Mutating a minibinder against HpxZ

The target is the oxalurate catabolism protein HpxZ: MEINLPEVLAEVIAVFEQYEKALISNDVAVLDQLFWQSPHTIRYGATENLYGYDAIVKFRASRSAIGLDRILKNTVITTYGRDFATANTEFVRANKTGRQSQTWMRTSDGWRVVAAHVSSI

The starting binder is a helical design of 71 residues: NMSEEEKLLIQAENALDDALSHLEFAIYLAKNEMDEESEEDQELLKRLKSAMKSTEKAFMSVSKARKLVSQ

Folding the sequences together gives this model.
Amino acid sequence: MEINLPEVLAEVIAVFEQYEKALISNDVAVLDQLFWQSPHTIRYGATENLYGYDAIVKFRASRSAIGLDRILKNTVITTYGRDFATANTEFVRANKTGRQSQTWMRTSDGWRVVAAHVSSI
Amino acid sequence: NMSEEEKLLIQAENALDDALSHLEFAIYLAKNEMDEESEEDQELLKRLKSAMKSTEKAFMSVSKARKLVSQ
């Protein structure tokens, strides 16, 4: 299994940056597009456990647009073969430290998040 | 490096952020379980959204105060 093939890594870095830009600006449409539209997609957040794409979309519609700014630290993106990747990062938001893990898969429509976890320390 | 005043304002900001997170999920749950013909369910959702708006205003005010102290 090839790890961090340069062209594959560049693709995942681009979608990761697209995700972060959308998160900070609360671009709900882009955030929803970047998640895999499937009942198997899972997102665990600070207070919520969301099982399936529909739950994720419904939750984003209820989310406050305030206080979304954050600074990323120690970001590690790793690709495994051509169709699977993880993105892991620490972040600081309102001077709280947190971390986010994302599992990305290449689909026929592009890279999509299939699992995500955000927690605070 | 950081003043005691700034540290206290950061703590207040974090507490308000935690409250927003809980209200977001409470609103999500209320929407999922809502009977649109129930006046009680509609009032619950109204109260939660009002609470979130008030908390957002408080968060913004504390954030601005913290930034003034950190200059």

The site on the target includes a helical stretch with Lys58 and Phe59, loops around Thr47, Ser64 and Asn95, and the strand residues Leu50, Arg93 and Lys96. The binder meets it with a first helix, carrying positions 10 to 32, and a second, carrying 52 to 66. All structures and binding outcomes here are computer predictions, not measurements. Each variant mutates the reference, the best binder so far.

What comes of mutating glutamate 13 to glutamine, asparagine 14 to glutamate and glutamate 24 to tyrosine? The modelled interface deteriorates. The variant has no reliable placement, but tyrosine may be too bulky where Glu24 hydrogen-bonds to the target's Ser64 backbone.

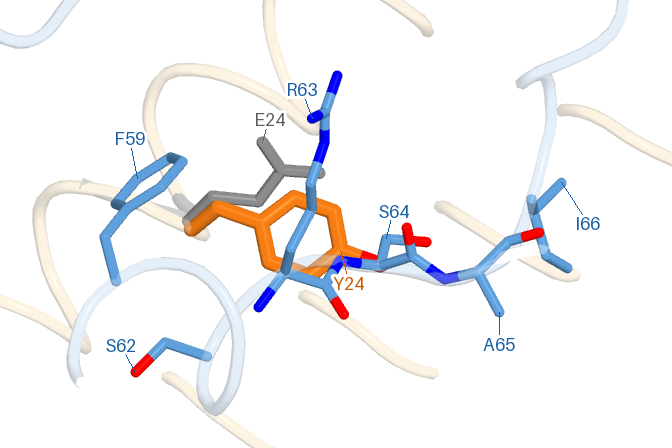
Glutamate 24 to tyrosine, overlaid on the reference pose near target Phe59 and Ser64, with the old side chain gray, the new orange and target residues blue. Only one of the repeated predictions is pictured each time, with dashes for its possible hydrogen bonds; only those that persist from model to model count as bonds in the text.

How does the binder take glutamate 24 to proline, tyrosine 28 to glutamine and glutamate 56 to aspartate? They are predicted to impair binding, and the pose is uncertain. Proline may distort the first helix, while glutamine removes the ring lying against target Leu50, Ala55, Lys58 and Phe59.

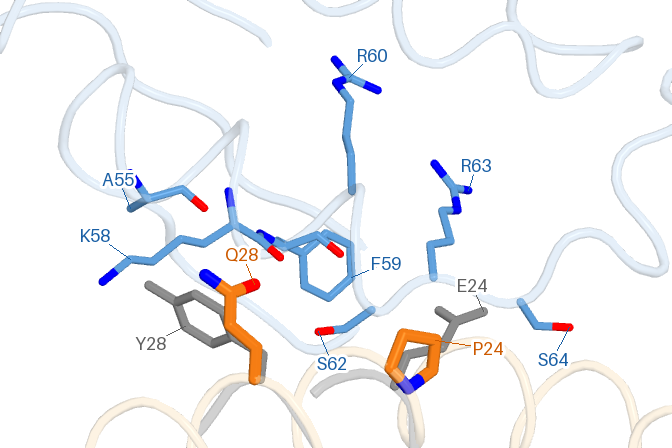
Tyrosine 28 to glutamine and glutamate 24 to proline, overlaid on the reference pose near target Lys58, Phe59 and Ser64.

What about isoleucine 10 to glutamate, glutamate 13 to aspartate and phenylalanine 25 to tryptophan? Predicted binding is essentially unchanged, and the reference stays. Phe25 rests on target Thr47, Glu48 and Phe59, but the pose is too uncertain to show whether tryptophan does likewise.

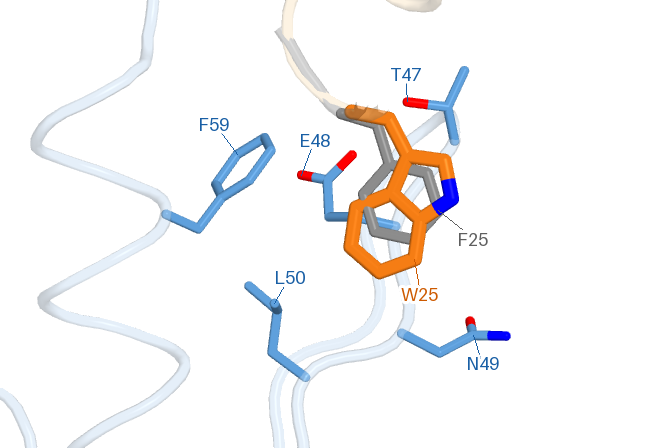
Phenylalanine 25 to tryptophan near target Thr47, Glu48 and Phe59.

What follows from isoleucine 10 to serine, aspartate 17 to phenylalanine and serine 21 to glutamate? The modelled interface improves, and this variant becomes the reference. Position 17 trades salt bridges with target Arg93 and Lys96 for packing against Gly67, Arg93 and Ala94, suggesting that this patch suits a flat ring. Ser10 only grazes target Asn95, and Glu21 keeps the backbone hydrogen bond with target Thr47.

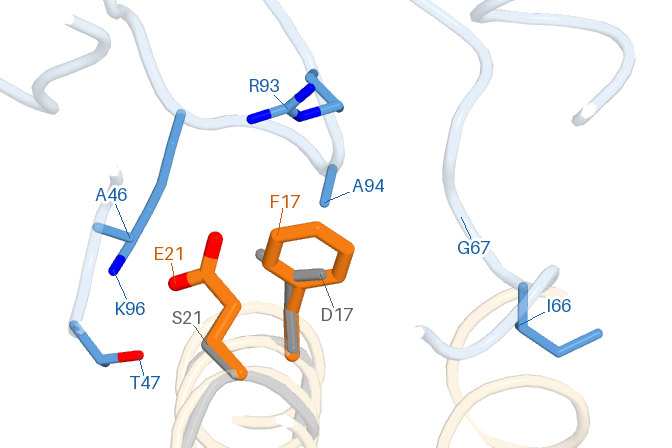
Aspartate 17 to phenylalanine and serine 21 to glutamate near target Thr47, Gly67, Arg93 and Ala94.

How do asparagine 14 to serine, phenylalanine 17 to tyrosine and phenylalanine 25 to tyrosine fare? They bring a predicted gain and are all carried forward. Tyr17 retains the ring's packing and adds a hydrogen bond to target Arg93, a plausible but not isolated cause. Ser14 and Tyr25 keep their predecessors' partners.

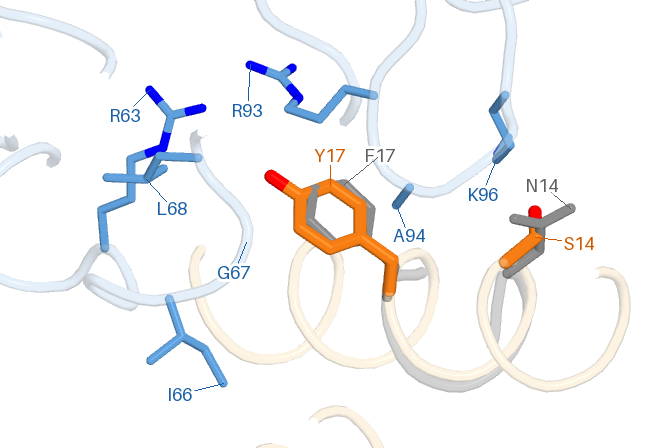
Phenylalanine 17 to tyrosine and asparagine 14 to serine near target Gly67, Arg93 and Lys96.

What happens with histidine 22 to asparagine, tyrosine 25 to tryptophan and glutamate 56 to phenylalanine? The predicted loss is large, with no dependable pose. Phenylalanine cannot reproduce Glu56's hydrogen bond to target Ser64, though the other mutations, both beside target Thr47, may also matter.

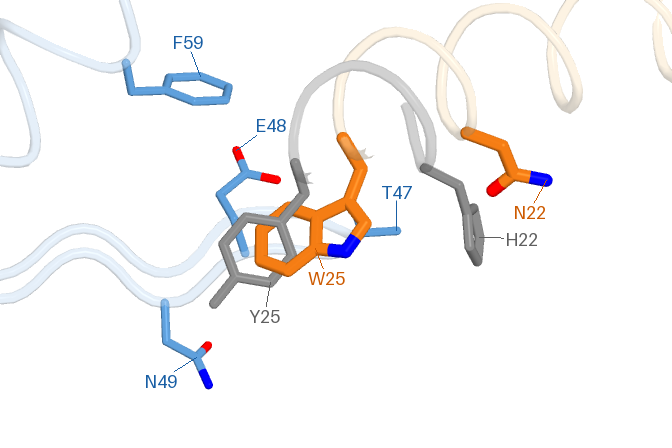
Tyrosine 25 to tryptophan and histidine 22 to asparagine near target Thr47, Glu48 and Phe59.

And serine 10 to threonine, glutamate 21 to histidine and tyrosine 25 to tryptophan? The modelled interface deteriorates. Trp25 keeps the same partners, Thr10 and His21 add packing on target Asn95 and Ala46, and binder Glu24 gains a salt bridge with target Arg63. These contacts do not explain the loss.

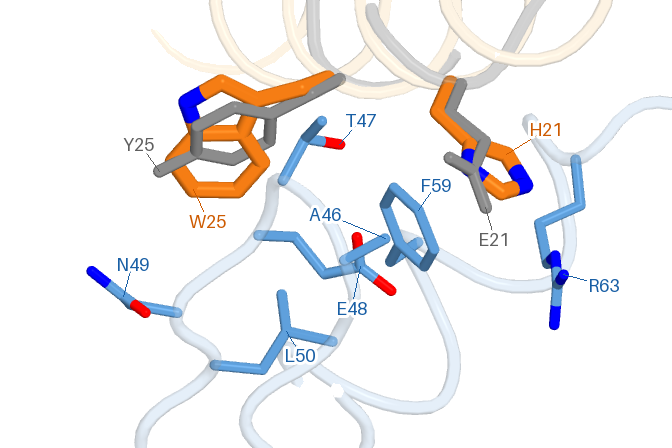
Tyrosine 25 to tryptophan and glutamate 21 to histidine near target Ala46, Thr47 and Phe59.

What is the effect of leucine 20 to tyrosine, histidine 22 to tyrosine and glutamate 56 to glutamine? They are predicted to impair binding severely, leaving the placement unresolved. Larger rings may crowd the target's Ser64 and Thr47 loops, and position 56 loses its charge.

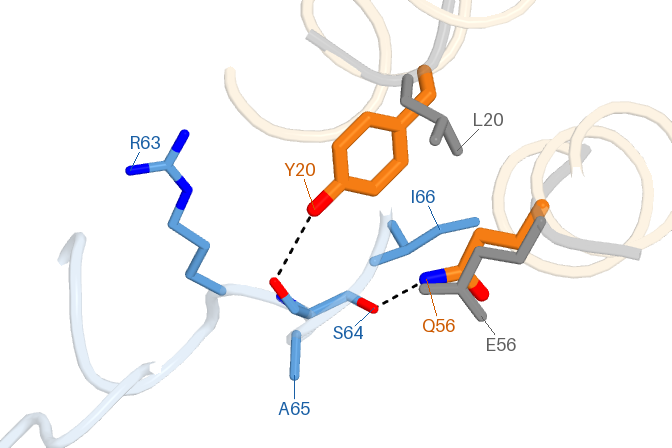
Glutamate 56 to glutamine and leucine 20 to tyrosine near target Ser64 and Ile66.

Where do glutamate 13 to serine, methionine 52 to lysine and glutamate 56 to lysine lead? The modelled interface deteriorates sharply and has no trustworthy pose. In the reference, Glu13 hydrogen-bonds to target Asn95 and Glu56 to Ser64. Both bonds are at risk, and the lysines bring positive charge toward a loop containing target Arg63.

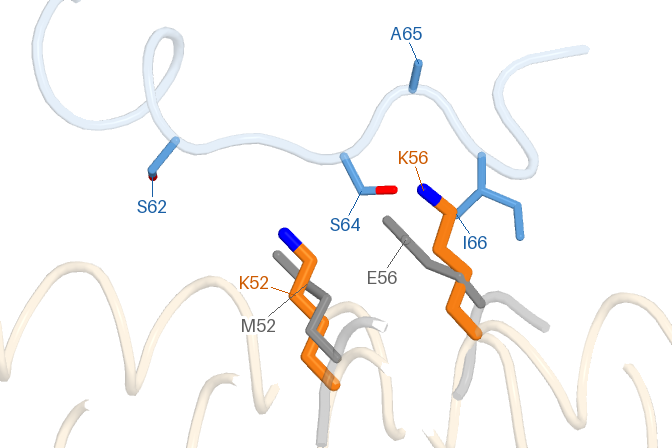
Glutamate 56 to lysine and methionine 52 to lysine near target Ser62, Ser64 and Ile66.

What do tyrosine 17 to proline, tyrosine 28 to leucine and methionine 52 to phenylalanine do? They cause a large predicted loss, and the binder cannot be placed with confidence. The rings facing target Arg93 and Phe59 both disappear, and proline probably strains the helix.

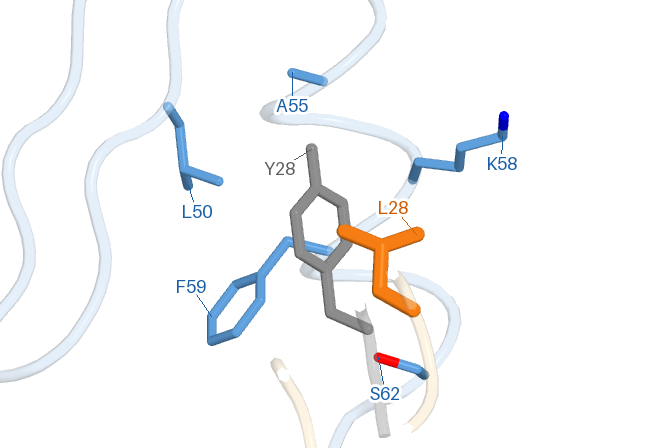
Tyrosine 28 to leucine near target Leu50, Lys58 and Phe59.

What results from glutamate 13 to aspartate with glutamate 24 to asparagine? Predicted binding falls steeply. Asp13, perhaps too short, loses the hydrogen bond to target Asn95. Asn24 still bonds to the target's Ser64 backbone, but both it and binder Tyr25 lose contact with target Phe59.

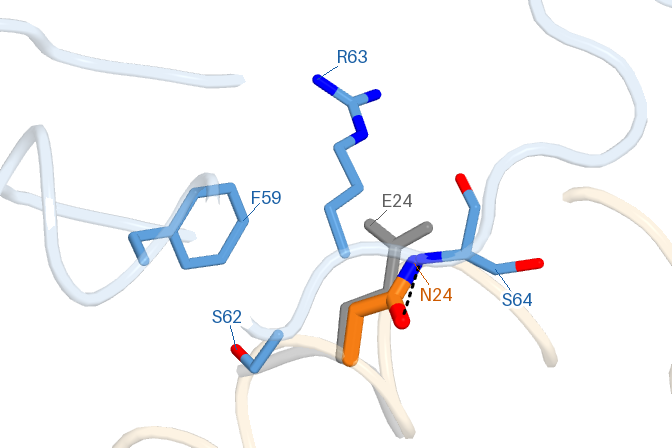
Glutamate 24 to asparagine near target Phe59, Arg63 and Ser64.

How about asparagine 32 to lysine, glutamate 56 to alanine and arginine 66 to tyrosine? The modelled interface deteriorates greatly. Ala56 gives up the hydrogen bond to target Ser64 and scarcely reaches Ile66, while Lys32 finds no steady partner. Tyr66 settles against target Asn95, evidently without compensating.

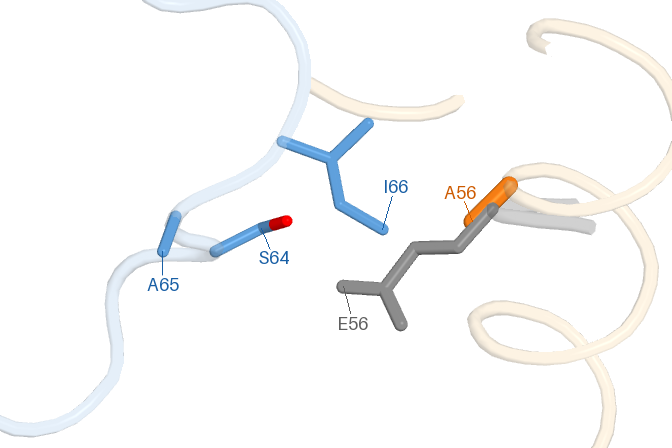
Glutamate 56 to alanine near target Ser64, Ala65 and Ile66.

What comes of glutamate 24 to serine with tyrosine 25 to histidine? The pair is predicted to improve binding and enters the reference. Ser24 leaves target Arg63 but keeps the Phe59 contact and the Ser64 backbone bond. His25 gives up target Phe59 and hydrogen-bonds to both the backbone and side chain of Thr47, suggesting that this loop suits a compact polar ring. Meanwhile, binder Glu21 trades its Thr47 bond for packing on target Ala46.

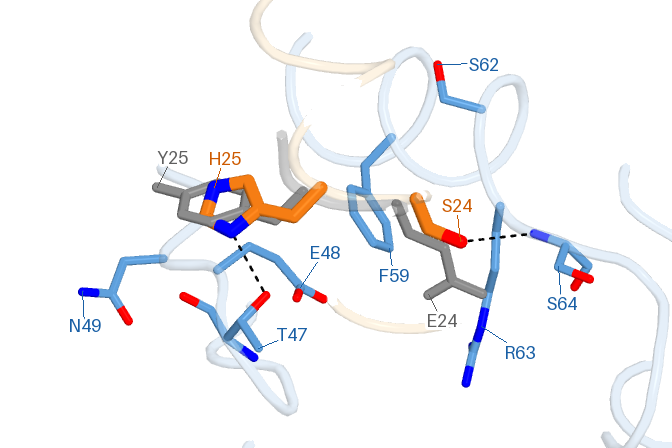
Tyrosine 25 to histidine and glutamate 24 to serine near target Thr47, Phe59 and Ser64.

How do histidine 25 to glutamate, tyrosine 28 to phenylalanine and glutamate 56 to glutamine compare? A large predicted loss follows. Glu25 loses the bond to the target's Thr47 backbone and puts a negative charge beside Glu48, while binder Glu21 and His22 lose their packing on that loop. Phe28 and Gln56 keep their contacts, which points tentatively to position 25.

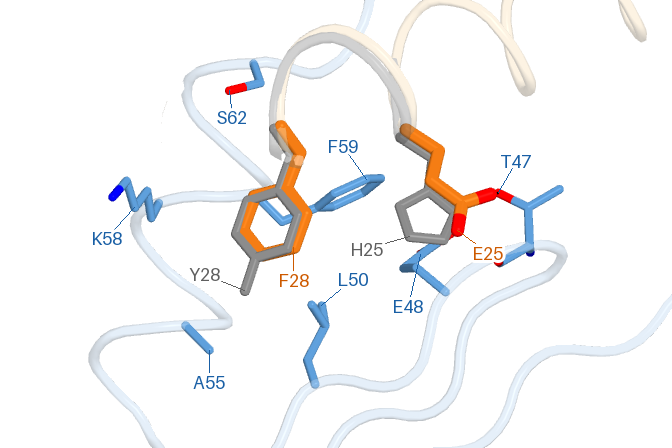
Tyrosine 28 to phenylalanine and histidine 25 to glutamate near target Thr47, Glu48 and Phe59.

What about glutamate 21 to leucine with tyrosine 28 to methionine? The modelled interface deteriorates markedly. Met28 touches target Leu50 and Phe59 but misses Lys58. Leu21 shifts from target Ala46 to Thr47, and binder His25 loses its bond to that threonine's side chain. Either mutation could be responsible.

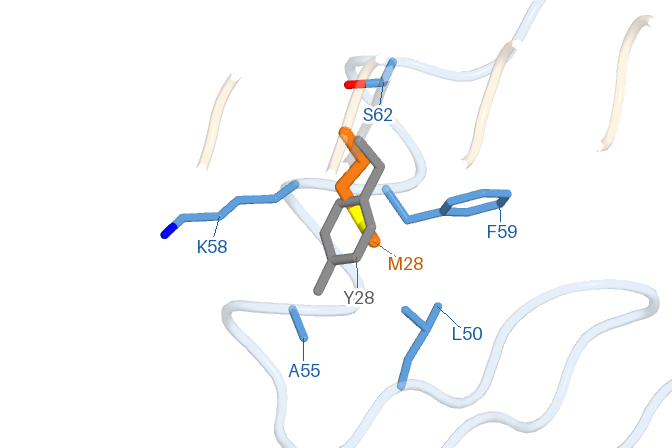
Tyrosine 28 to methionine near target Leu50, Lys58 and Phe59.

What happens with serine 14 to tyrosine, aspartate 18 to threonine and methionine 52 to histidine? They are predicted to impair binding greatly. Tyr14 and His52 keep their partners, but neutral Thr18 loses the salt bridge to target Lys96, a likely cost. Binder Ser24 also leaves target Phe59, and new contacts elsewhere do not compensate.

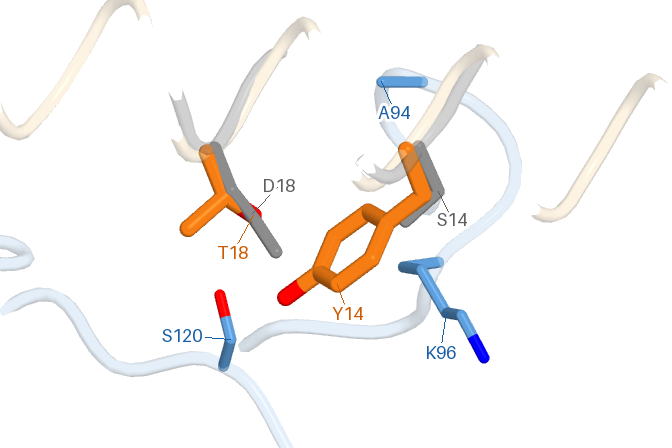
Serine 14 to tyrosine and aspartate 18 to threonine near target Ala94 and Lys96.

And glutamate 21 to serine with tyrosine 28 to leucine? The predicted loss is again large. Leu28 holds target Lys58 and Phe59 but no longer reaches Leu50. Ser21 gains a backbone hydrogen bond with target Thr47, while binder His25 loses its bond to the Thr47 side chain.

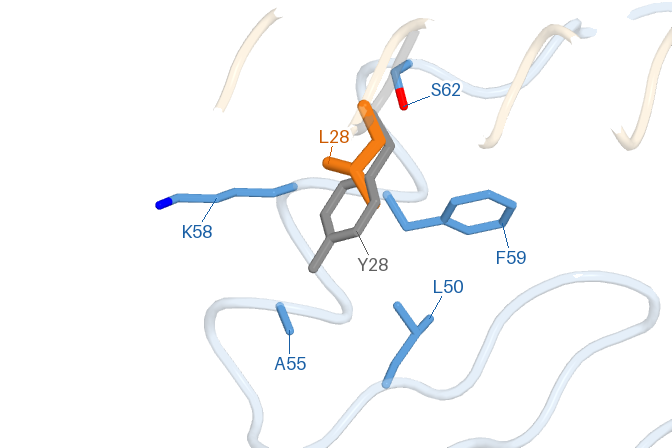
Tyrosine 28 to leucine near target Leu50, Lys58 and Phe59.

The best design carries Ser10, Ser14, Tyr17, Glu21, Ser24 and His25, and its confidently modelled interface is far better than the starting one: NMSEEEKLLSQAESALYDALEHLSHAIYLAKNEMDEESEEDQELLKRLKSAMKSTEKAFMSVSKARKLVSQ

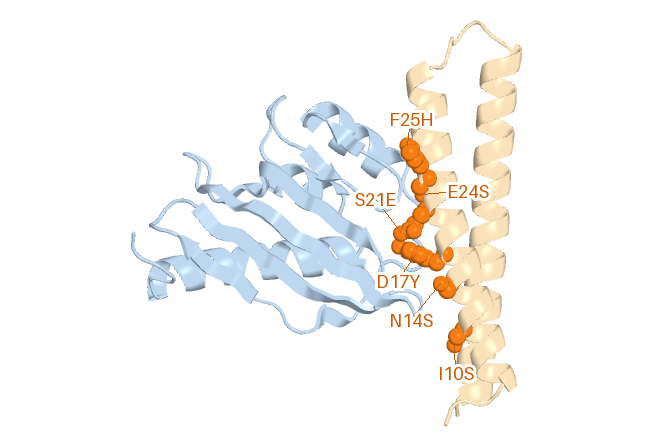
The final complex, with the target pale blue, the binder pale orange and side chains that differ from the start as orange spheres.

The predictions favor a first helix with tyrosine at 17, packing and hydrogen-bonding against target Arg93, and tyrosine at 28, spanning target Leu50, Lys58 and Phe59. Between them, they favor serine at 24 against the target's Ser64 backbone and histidine at 25 bonding to target Thr47, with glutamate at 21 alongside. Binder Glu13 and Asp18 supply partners for target Asn95 and Lys96. On the second helix, Glu56 bonds to target Ser64 and joins binder Phe59 and Met60 around target Ile66.

The predictions discourage prolines in the first helix, acid at 25, a neutral residue at 18, and replacing binder Tyr28 or Glu56. Since every variant combines mutations, these preferences are inferences about individual positions.